Q: The target is a PqqD family protein from Micrococcus.

Target sequence: MSDAEHPPFAQAPAARAWRVAPTTAWVRSGEHQVTVMDLDEGNPQVLSPTGSAVWELLLDGRTPEDDLAADPPKPVEEEALCGAVAEAFGVDVEVVAADTRAFLGMLAGHRLVVPAVLP

Starting minibinder: SPSYKDMTEKEIKEYDLKNGKLFPMQPLEEAAAEEEDPDVMSEEEILEKLEKQYERKYKKKGKKN

Backbone model:
């Protein structure tokens, strides 16, 4: 558990990135609400406003009618997601980074996102 | 007050963070039972839209099982 107090310059390990899984469906079900479901599992989940904001970053403007398998949005680096969340909340990234990573893991556990590697 | 209709985006995010619910997920059935905002899509409409995506992605004829 490296702390953010002294981020190693070195390097983050090769950046982990995320993309929406190709079997995911979603509905923009309210102004600050997205409802998501893995089509193979069939267990729809409502995201909080903060989770919906992360989901929208991963979608990069795609709609449910777009074919994400044929034209996926670019994967988003995990650190960029954490930074975007921090900026949206108006807080330092250290306040939200662990929760953002835990959320991405939870999405992955529901098969809603998959890790990707940036070139 | 969990009606997000009248809150700014920043207020909503601070509410979630302050209440220890950063990025909560909730099964649709439970969320719909608690939903009081009339501008949020009904559970039935959400399920209908998800079913359309299932049919399109898996290319089944428009029949429901």
């Amino acid at each position: 558990m490296s702390d953010a107090e002294h981020p190693p310059f070195a390097q983050a390990p090769a950046a982990r990135a995320w993309r929406v899984a190709p079997t995911t469906a979603w509905v923009r079900s309210g102004e600050h609400q997205v409802t998501v479901m893995d089509l193979d599992e069939g267990n729809p989940q409502v995201l909080s406003p903060t989770g919906s904001a992360v989901w929208e970053l991963l979608l990069d403007g795609r709609t449910p009618e777009d074919d994400l398998a044929a034209d996926p949005p670019k994967p988003v680096e995990e650190e960029a997601l954490c930074g975007a969340v921090a900026e949206a909340f108006g807080v330092d990234v250290e306040v939200v980074a662990a929760d953002t990573r835990a959320f991405l893991g939870m999405l992955a556990g529901h098969r809603l996102v998959v890790p990707a590697v940036l070139p | 007050s969990p009606s997000y209709k009248d809150m700014t985006e920043k207020e909503i995010k601070e509410y979630d963070l302050k209440n220890g619910k950063l990025f909560p997920m909730q099964p649709l059935e439970e969320a719909a039972a608690e939903e009081e905002d009339p501008d949020v899509m009904s559970e039935e409409e959400i399920l209908e839209k998800l079913e359309k995506q299932y049919e399109r992605k898996y290319k089944k004829k428009g029949k429901k099982n």

All structures and binding effects here are computed, not measured.

The first variant makes binder edits A31L and I46Y. A31 rests against target V46, and I46 against target S29 and T35. What happens?

A: Predicted binding is far weaker. No reliable pose emerges, so there are no new contacts to inspect. Both edits enlarge helix residues facing the target's strands, which may crowd the interface.

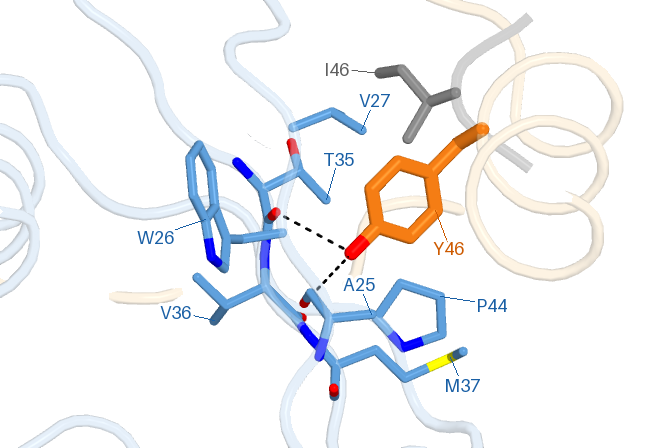
I46Y near target V27, T35 and M37, with the old side chain gray, the new one orange and target residues blue. Each close-up shows one of several predicted models, with close polar atoms joined by dashes; the text goes by what most predictions agree on, which may be fewer bonds.

Q: What about P27S with M41T? P27, in the binder's strand, grazes target P44 and Q45. Loop residue M41 lies against target V27 and S29, with a backbone hydrogen bond to S29.

A: This variant ranks worse than the start. S27 remains peripheral, while T41 keeps the backbone bond but loses target V27. Threonine is probably too short to cover that hydrophobic spot, though the loss of proline's rigidity could also matter.

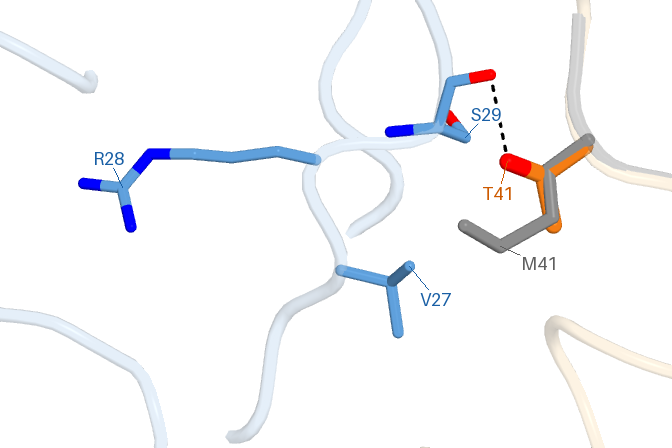
M41T beside target V27, R28 and S29.

Q: How do K5M, L28K and M41E fare? K5 has no lasting contact. L28, in helix 2, touches target P44 and V46 and bonds to the P44 backbone, while M41 covers target V27 and S29.

A: They are predicted to impair binding greatly, leaving no dependable pose. Placing charges where L28 and M41 meet nonpolar surface is a plausible cause, but no edit is isolated.

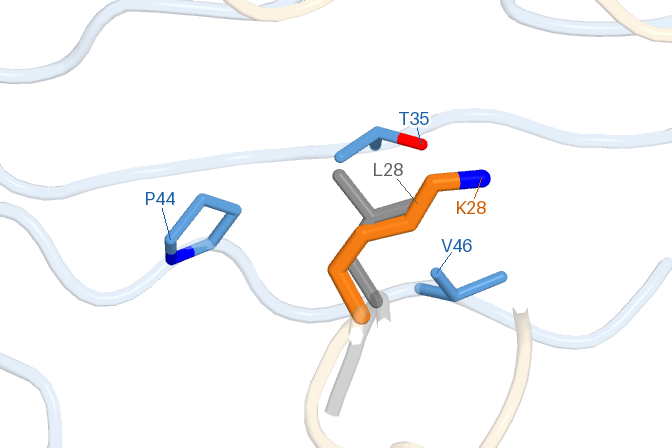
L28K with target T35, P44 and V46.

Q: Helix 3 takes K49E and Y58D. K49 leans on target V27, and Y58 touches target L39 and hydrogen-bonds to D40. What follows?

A: Predicted binding is weaker. E49 still touches target V27 but sits near the like-charged target E65. D58 makes no stable contact, and binder R56 loses its bond to target P64. Charge repulsion and the missing aromatic ring may both contribute.

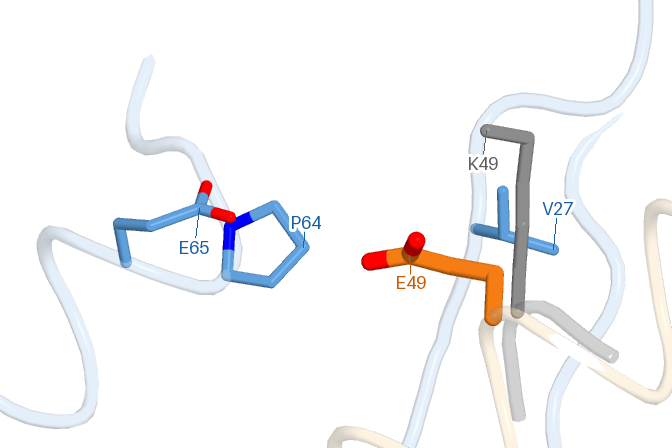
K49E near target V27, P64 and E65.

Q: And the loop edits L22E, F23V and V40M? L22 contacts target T50, F89, V96 and D99. F23 nestles among target residues including V54, V85 and F103, whereas V40 only brushes the target around Q33.

A: The variant ranks worse. E22 loses steady contact and V23 merely skims target S48, although M40 now meets target Q33. The likely cost is an emptied hydrophobic pocket, which neither a small valine nor a charged glutamate is suited to fill.

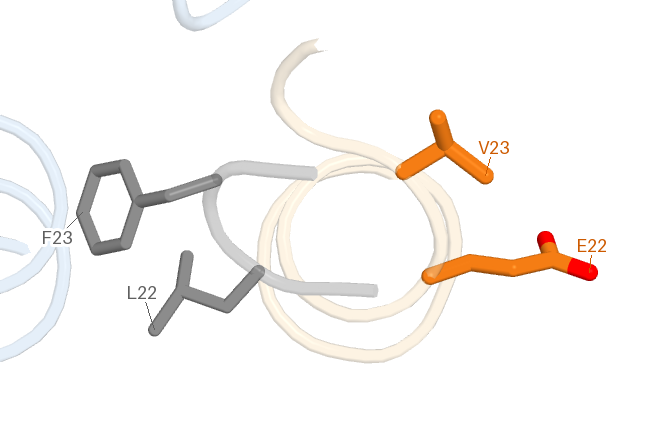
F23V and L22E, with the old binder laid onto the new pose and no target residue close enough to draw.

Q: Consider K13M, P24S and K57R. K13, in helix 1, touches target A88 and F89. Loop residue P24 sits against target S48 and bonds to its backbone. K57, in helix 3, touches target L39 and bonds to the backbones of target P22 and T24.

A: Together they are predicted to improve binding, so all three carry forward in the best design so far. M13 reaches target F89, V91 and V96. S24 keeps the backbone pairing with target S48 and adds another bond to it through its own backbone. R57 retains target P22 and L39 but not T24. Methionine probably suits its nonpolar patch better than lysine, although the credit cannot be divided.

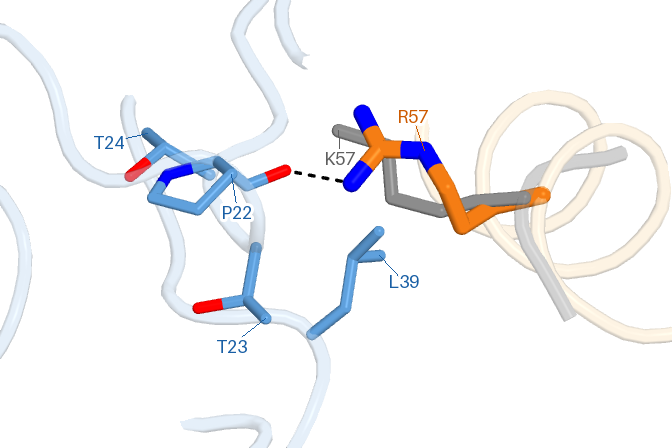
K57R with target P22, T24 and L39.

Q: On that design, what do K21Y and L22Y do? In this loop, K21's backbone bonds to target S48, and L22 now touches only target T50.

A: Predicted binding is about the same, and neither edit is kept. Y21 preserves the backbone bond, and Y22 touches and hydrogen-bonds to target D99, while binder M13 loses target V96. The gain and loss may offset each other.

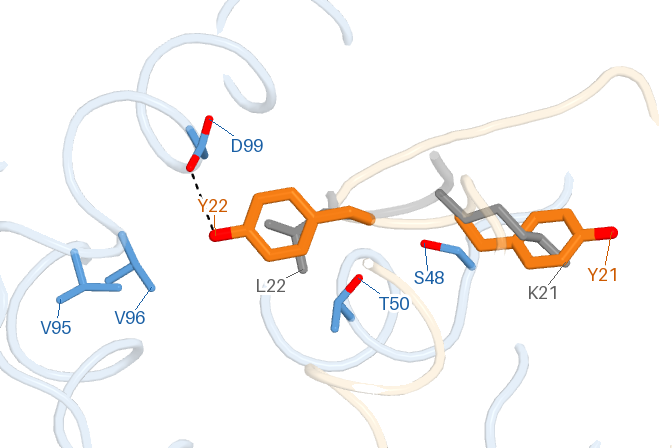
L22Y and K21Y near target S48, T50 and D99.

Q: What about I12K, A31R and E35N? I12, in helix 1, lies against target H32 and P49. A31 touches target V46, and loop residue E35 grazes target Q33.

A: This ranks worse than the best design so far. R31 keeps target V46 and adds a hydrogen bond to Q33, but K12 only brushes target H32 and T50, and N35 has no lasting contact. Losing isoleucine's hydrophobic fit against target P49 may outweigh the new bond.

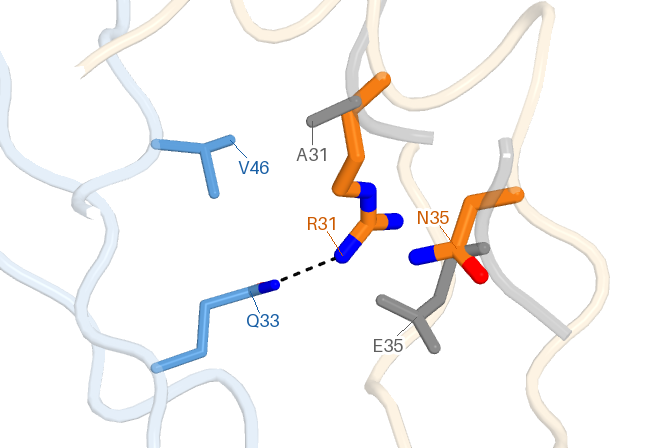
A31R and E35N beside target Q33 and V46.

Q: Next come D16E, S24K and Q26R. D16, in helix 1, touches target P49 and hydrogen-bonds to T50. S24 and Q26 pair with the backbones of target S48 and V46, respectively. How does this compare?

A: It ranks about level, so the edits are not carried forward. E16 adds a bond to the backbone of target T50, while small contacts come and go elsewhere. K24 and R26 keep their pairings, probably because main-chain bonds depend little on these side chains.

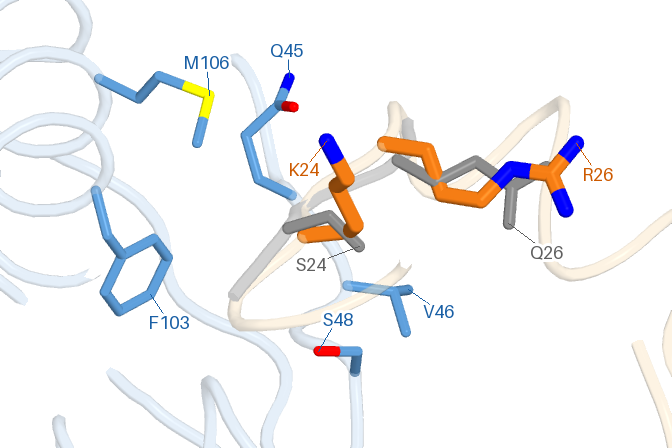
S24K and Q26R near target V46, S48 and M106.

Q: What comes of K21T, Q53M and R57Y? K21's backbone bonds to target S48. In helix 3, Q53 touches target A25 and P64 and bonds to the W26 backbone, while R57 touches target L39 and bonds to the P22 backbone.

A: The combination is predicted to impair binding. T21 keeps its bond. M53 still meets target A25 and P64, and Y57 lies against target T23 and L39, but both lose their hydrogen bonds. This suggests that the target's exposed backbone here prefers polar partners to nonpolar contact alone.

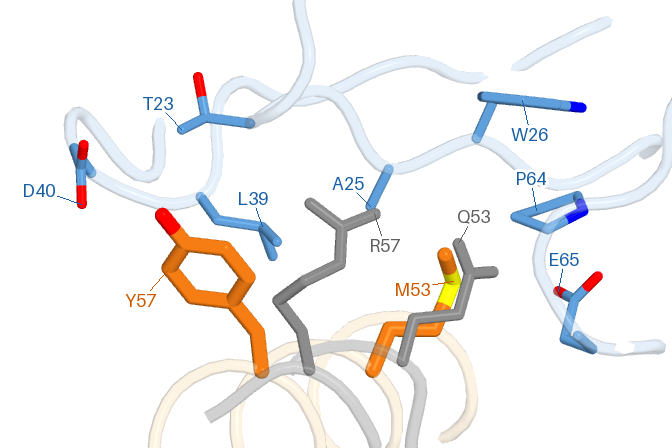
Q53M and R57Y with target T23, A25, W26, L39 and P64.

Q: And D16Q with Y54E? D16 has its contact with target P49 and bond to T50, and Y54, in helix 3, rests on target L39.

A: Predicted binding is weaker. Q16 touches target P49 and T50 without the hydrogen bond, and binder K21 loses its bond to target S48. E54 still reaches target L39. The missing bonds could be responsible, as could setting a carboxylate against leucine.

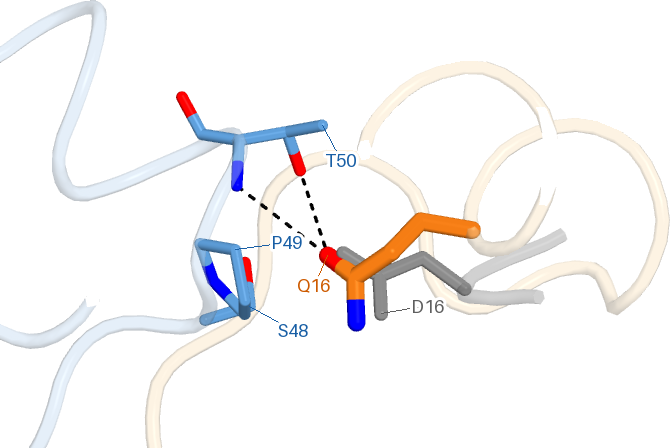
D16Q beside target S48, P49 and T50.

Q: How about I12V, Q26E and K49Q? I12 spans target H32 and P49, Q26 pairs with the backbone of target V46, and K49 touches target V27.

A: That variant ranks worse. V12 keeps target P49 but loses H32, while E26 and Q49 preserve the old contacts. Valine may be too short. The other edits also make the binder more negative, which could be unfavorable against this acidic target.

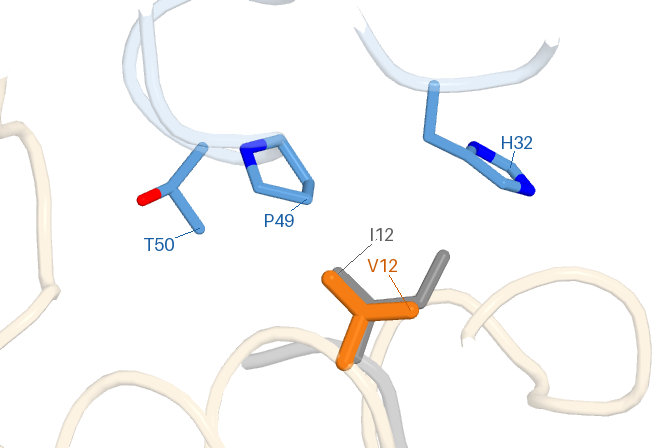
I12V with target H32, P49 and T50.

Q: Take L28N, L50I and Y58K. L28 sits on target P44 and V46. L50, in helix 3, fits among target A25, W26, V27, M37 and P44, and Y58 engages target L39 and D40.

A: Predicted binding is much weaker. N28 keeps the old contacts, but I50 touches only target M37 and K58 has no stable partner. Isoleucine branches closer to the backbone than leucine and may fit this hollow poorly. Losing the tyrosine and making position 28 polar could add to the cost.

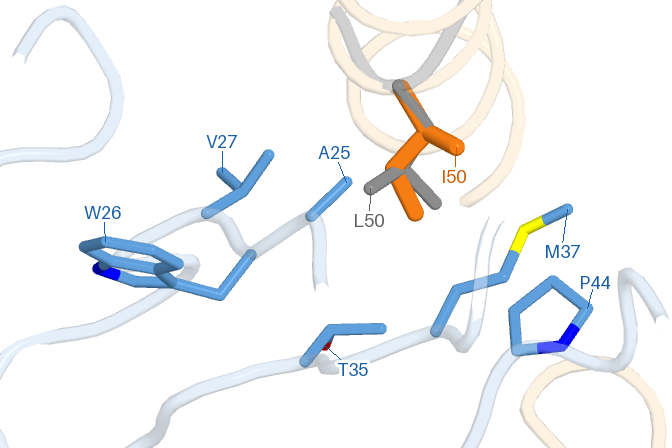
L50I near target A25, W26, V27, M37 and P44.

Q: What if D16Q comes with V40S? D16 touches target P49 and bonds to T50, while V40 only skims target S29 and Q33.

A: The pair ranks far worse. Q16 retains only target P49, and S40 stays marginal. Both variants containing D16Q lose the bond to target T50, suggesting that a carboxylate is the better acceptor there. The contacts do not explain why this drop is so much larger.

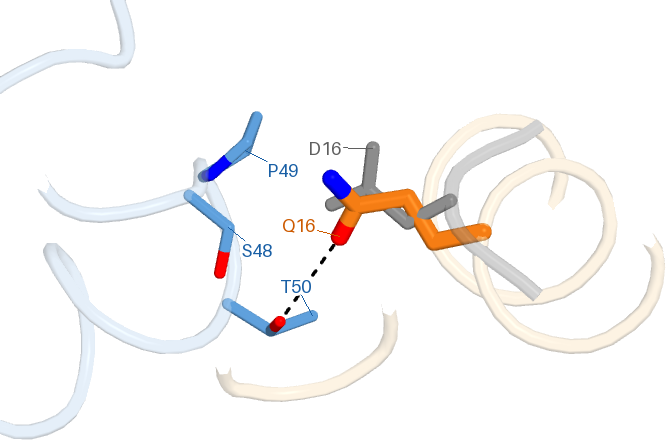
D16Q near target S48, P49 and T50.

Q: What about S24R and the reversal R57K? S24 bonds to target S48 through its backbone, and R57 engages target P22 and L39.

A: Predicted binding is essentially unchanged, so the best design so far stays. R24 keeps the backbone bonds and adds contact with target M106. K57 keeps target L39 and bonds to the backbone of T24 instead of P22. Either long, basic side chain seems to serve at binder position 57.

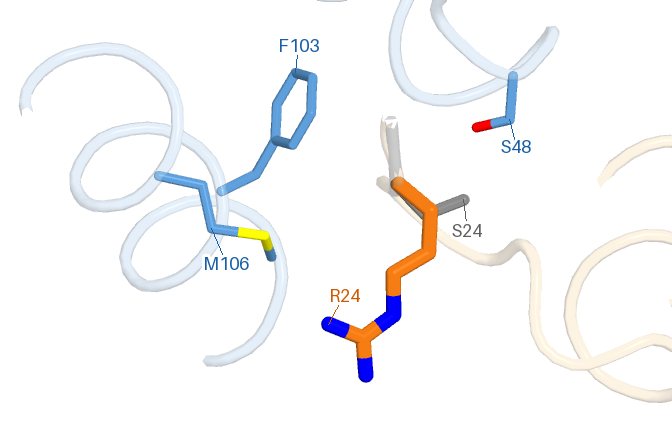
S24R with target S48, F103 and M106.

Q: How do M13F and D16E fare in helix 1? M13 lies on target F89, V91 and V96, and D16 meets target P49 and T50.

A: They are predicted to improve binding, and both are kept. F13 holds methionine's contacts and adds target T50 and V95. E16 still touches target P49 and bonds to both the side chain and backbone of T50. The aromatic ring probably covers the hydrophobic patch more fully. D16E also appears in a variant that ranks level, which points toward M13F, but neither edit is tested alone.

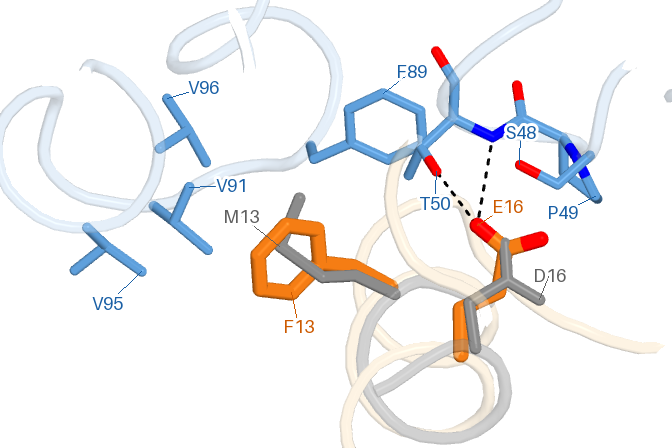
M13F and D16E with target P49, T50, F89, V91, V95 and V96.

Q: Which design is best overall?

A: The one carrying K13F, D16E, P24S and K57R relative to the start. Its predicted binding is far stronger than the starting design's, and its interface is modelled with confidence.

Final sequence: SPSYKDMTEKEIFEYELKNGKLFSMQPLEEAAAEEEDPDVMSEEEILEKLEKQYERRYKKKGKKN

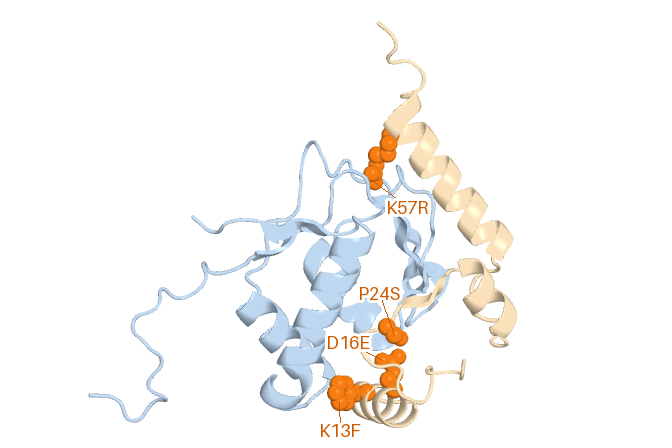
The whole final complex, with the target pale blue, the binder pale orange and side chains that differ from the start as orange spheres.

Q: What does this target want from a binder?

A: Because the edits come in groups, the lessons for single positions are inferences. The predictions favor large hydrophobic side chains against the target's helices: binder F13 on the patch around target F89 and V96, and binder F23 among target V54, V85 and F103. Binder M25 also lies against target L47, F103 and L107, although it is never varied. Elsewhere they favor keeping the binder's nonpolar I12, L28, M41 and L50, along with Y54 and Y58 over target L39.

For polar contacts, they favor an acidic residue at binder position 16 facing target T50, glutamine at 53 for the target W26 backbone, and lysine or arginine at 57. Binder positions 21, 24 and 26 bond through their main chain and appear more tolerant.

The predictions argue against shrinking or charging the hydrophobic anchors, swapping binder L50 for isoleucine, enlarging positions 31 and 46 together, or placing acidic residues along the face of helix 3 that approaches target D40 and E65.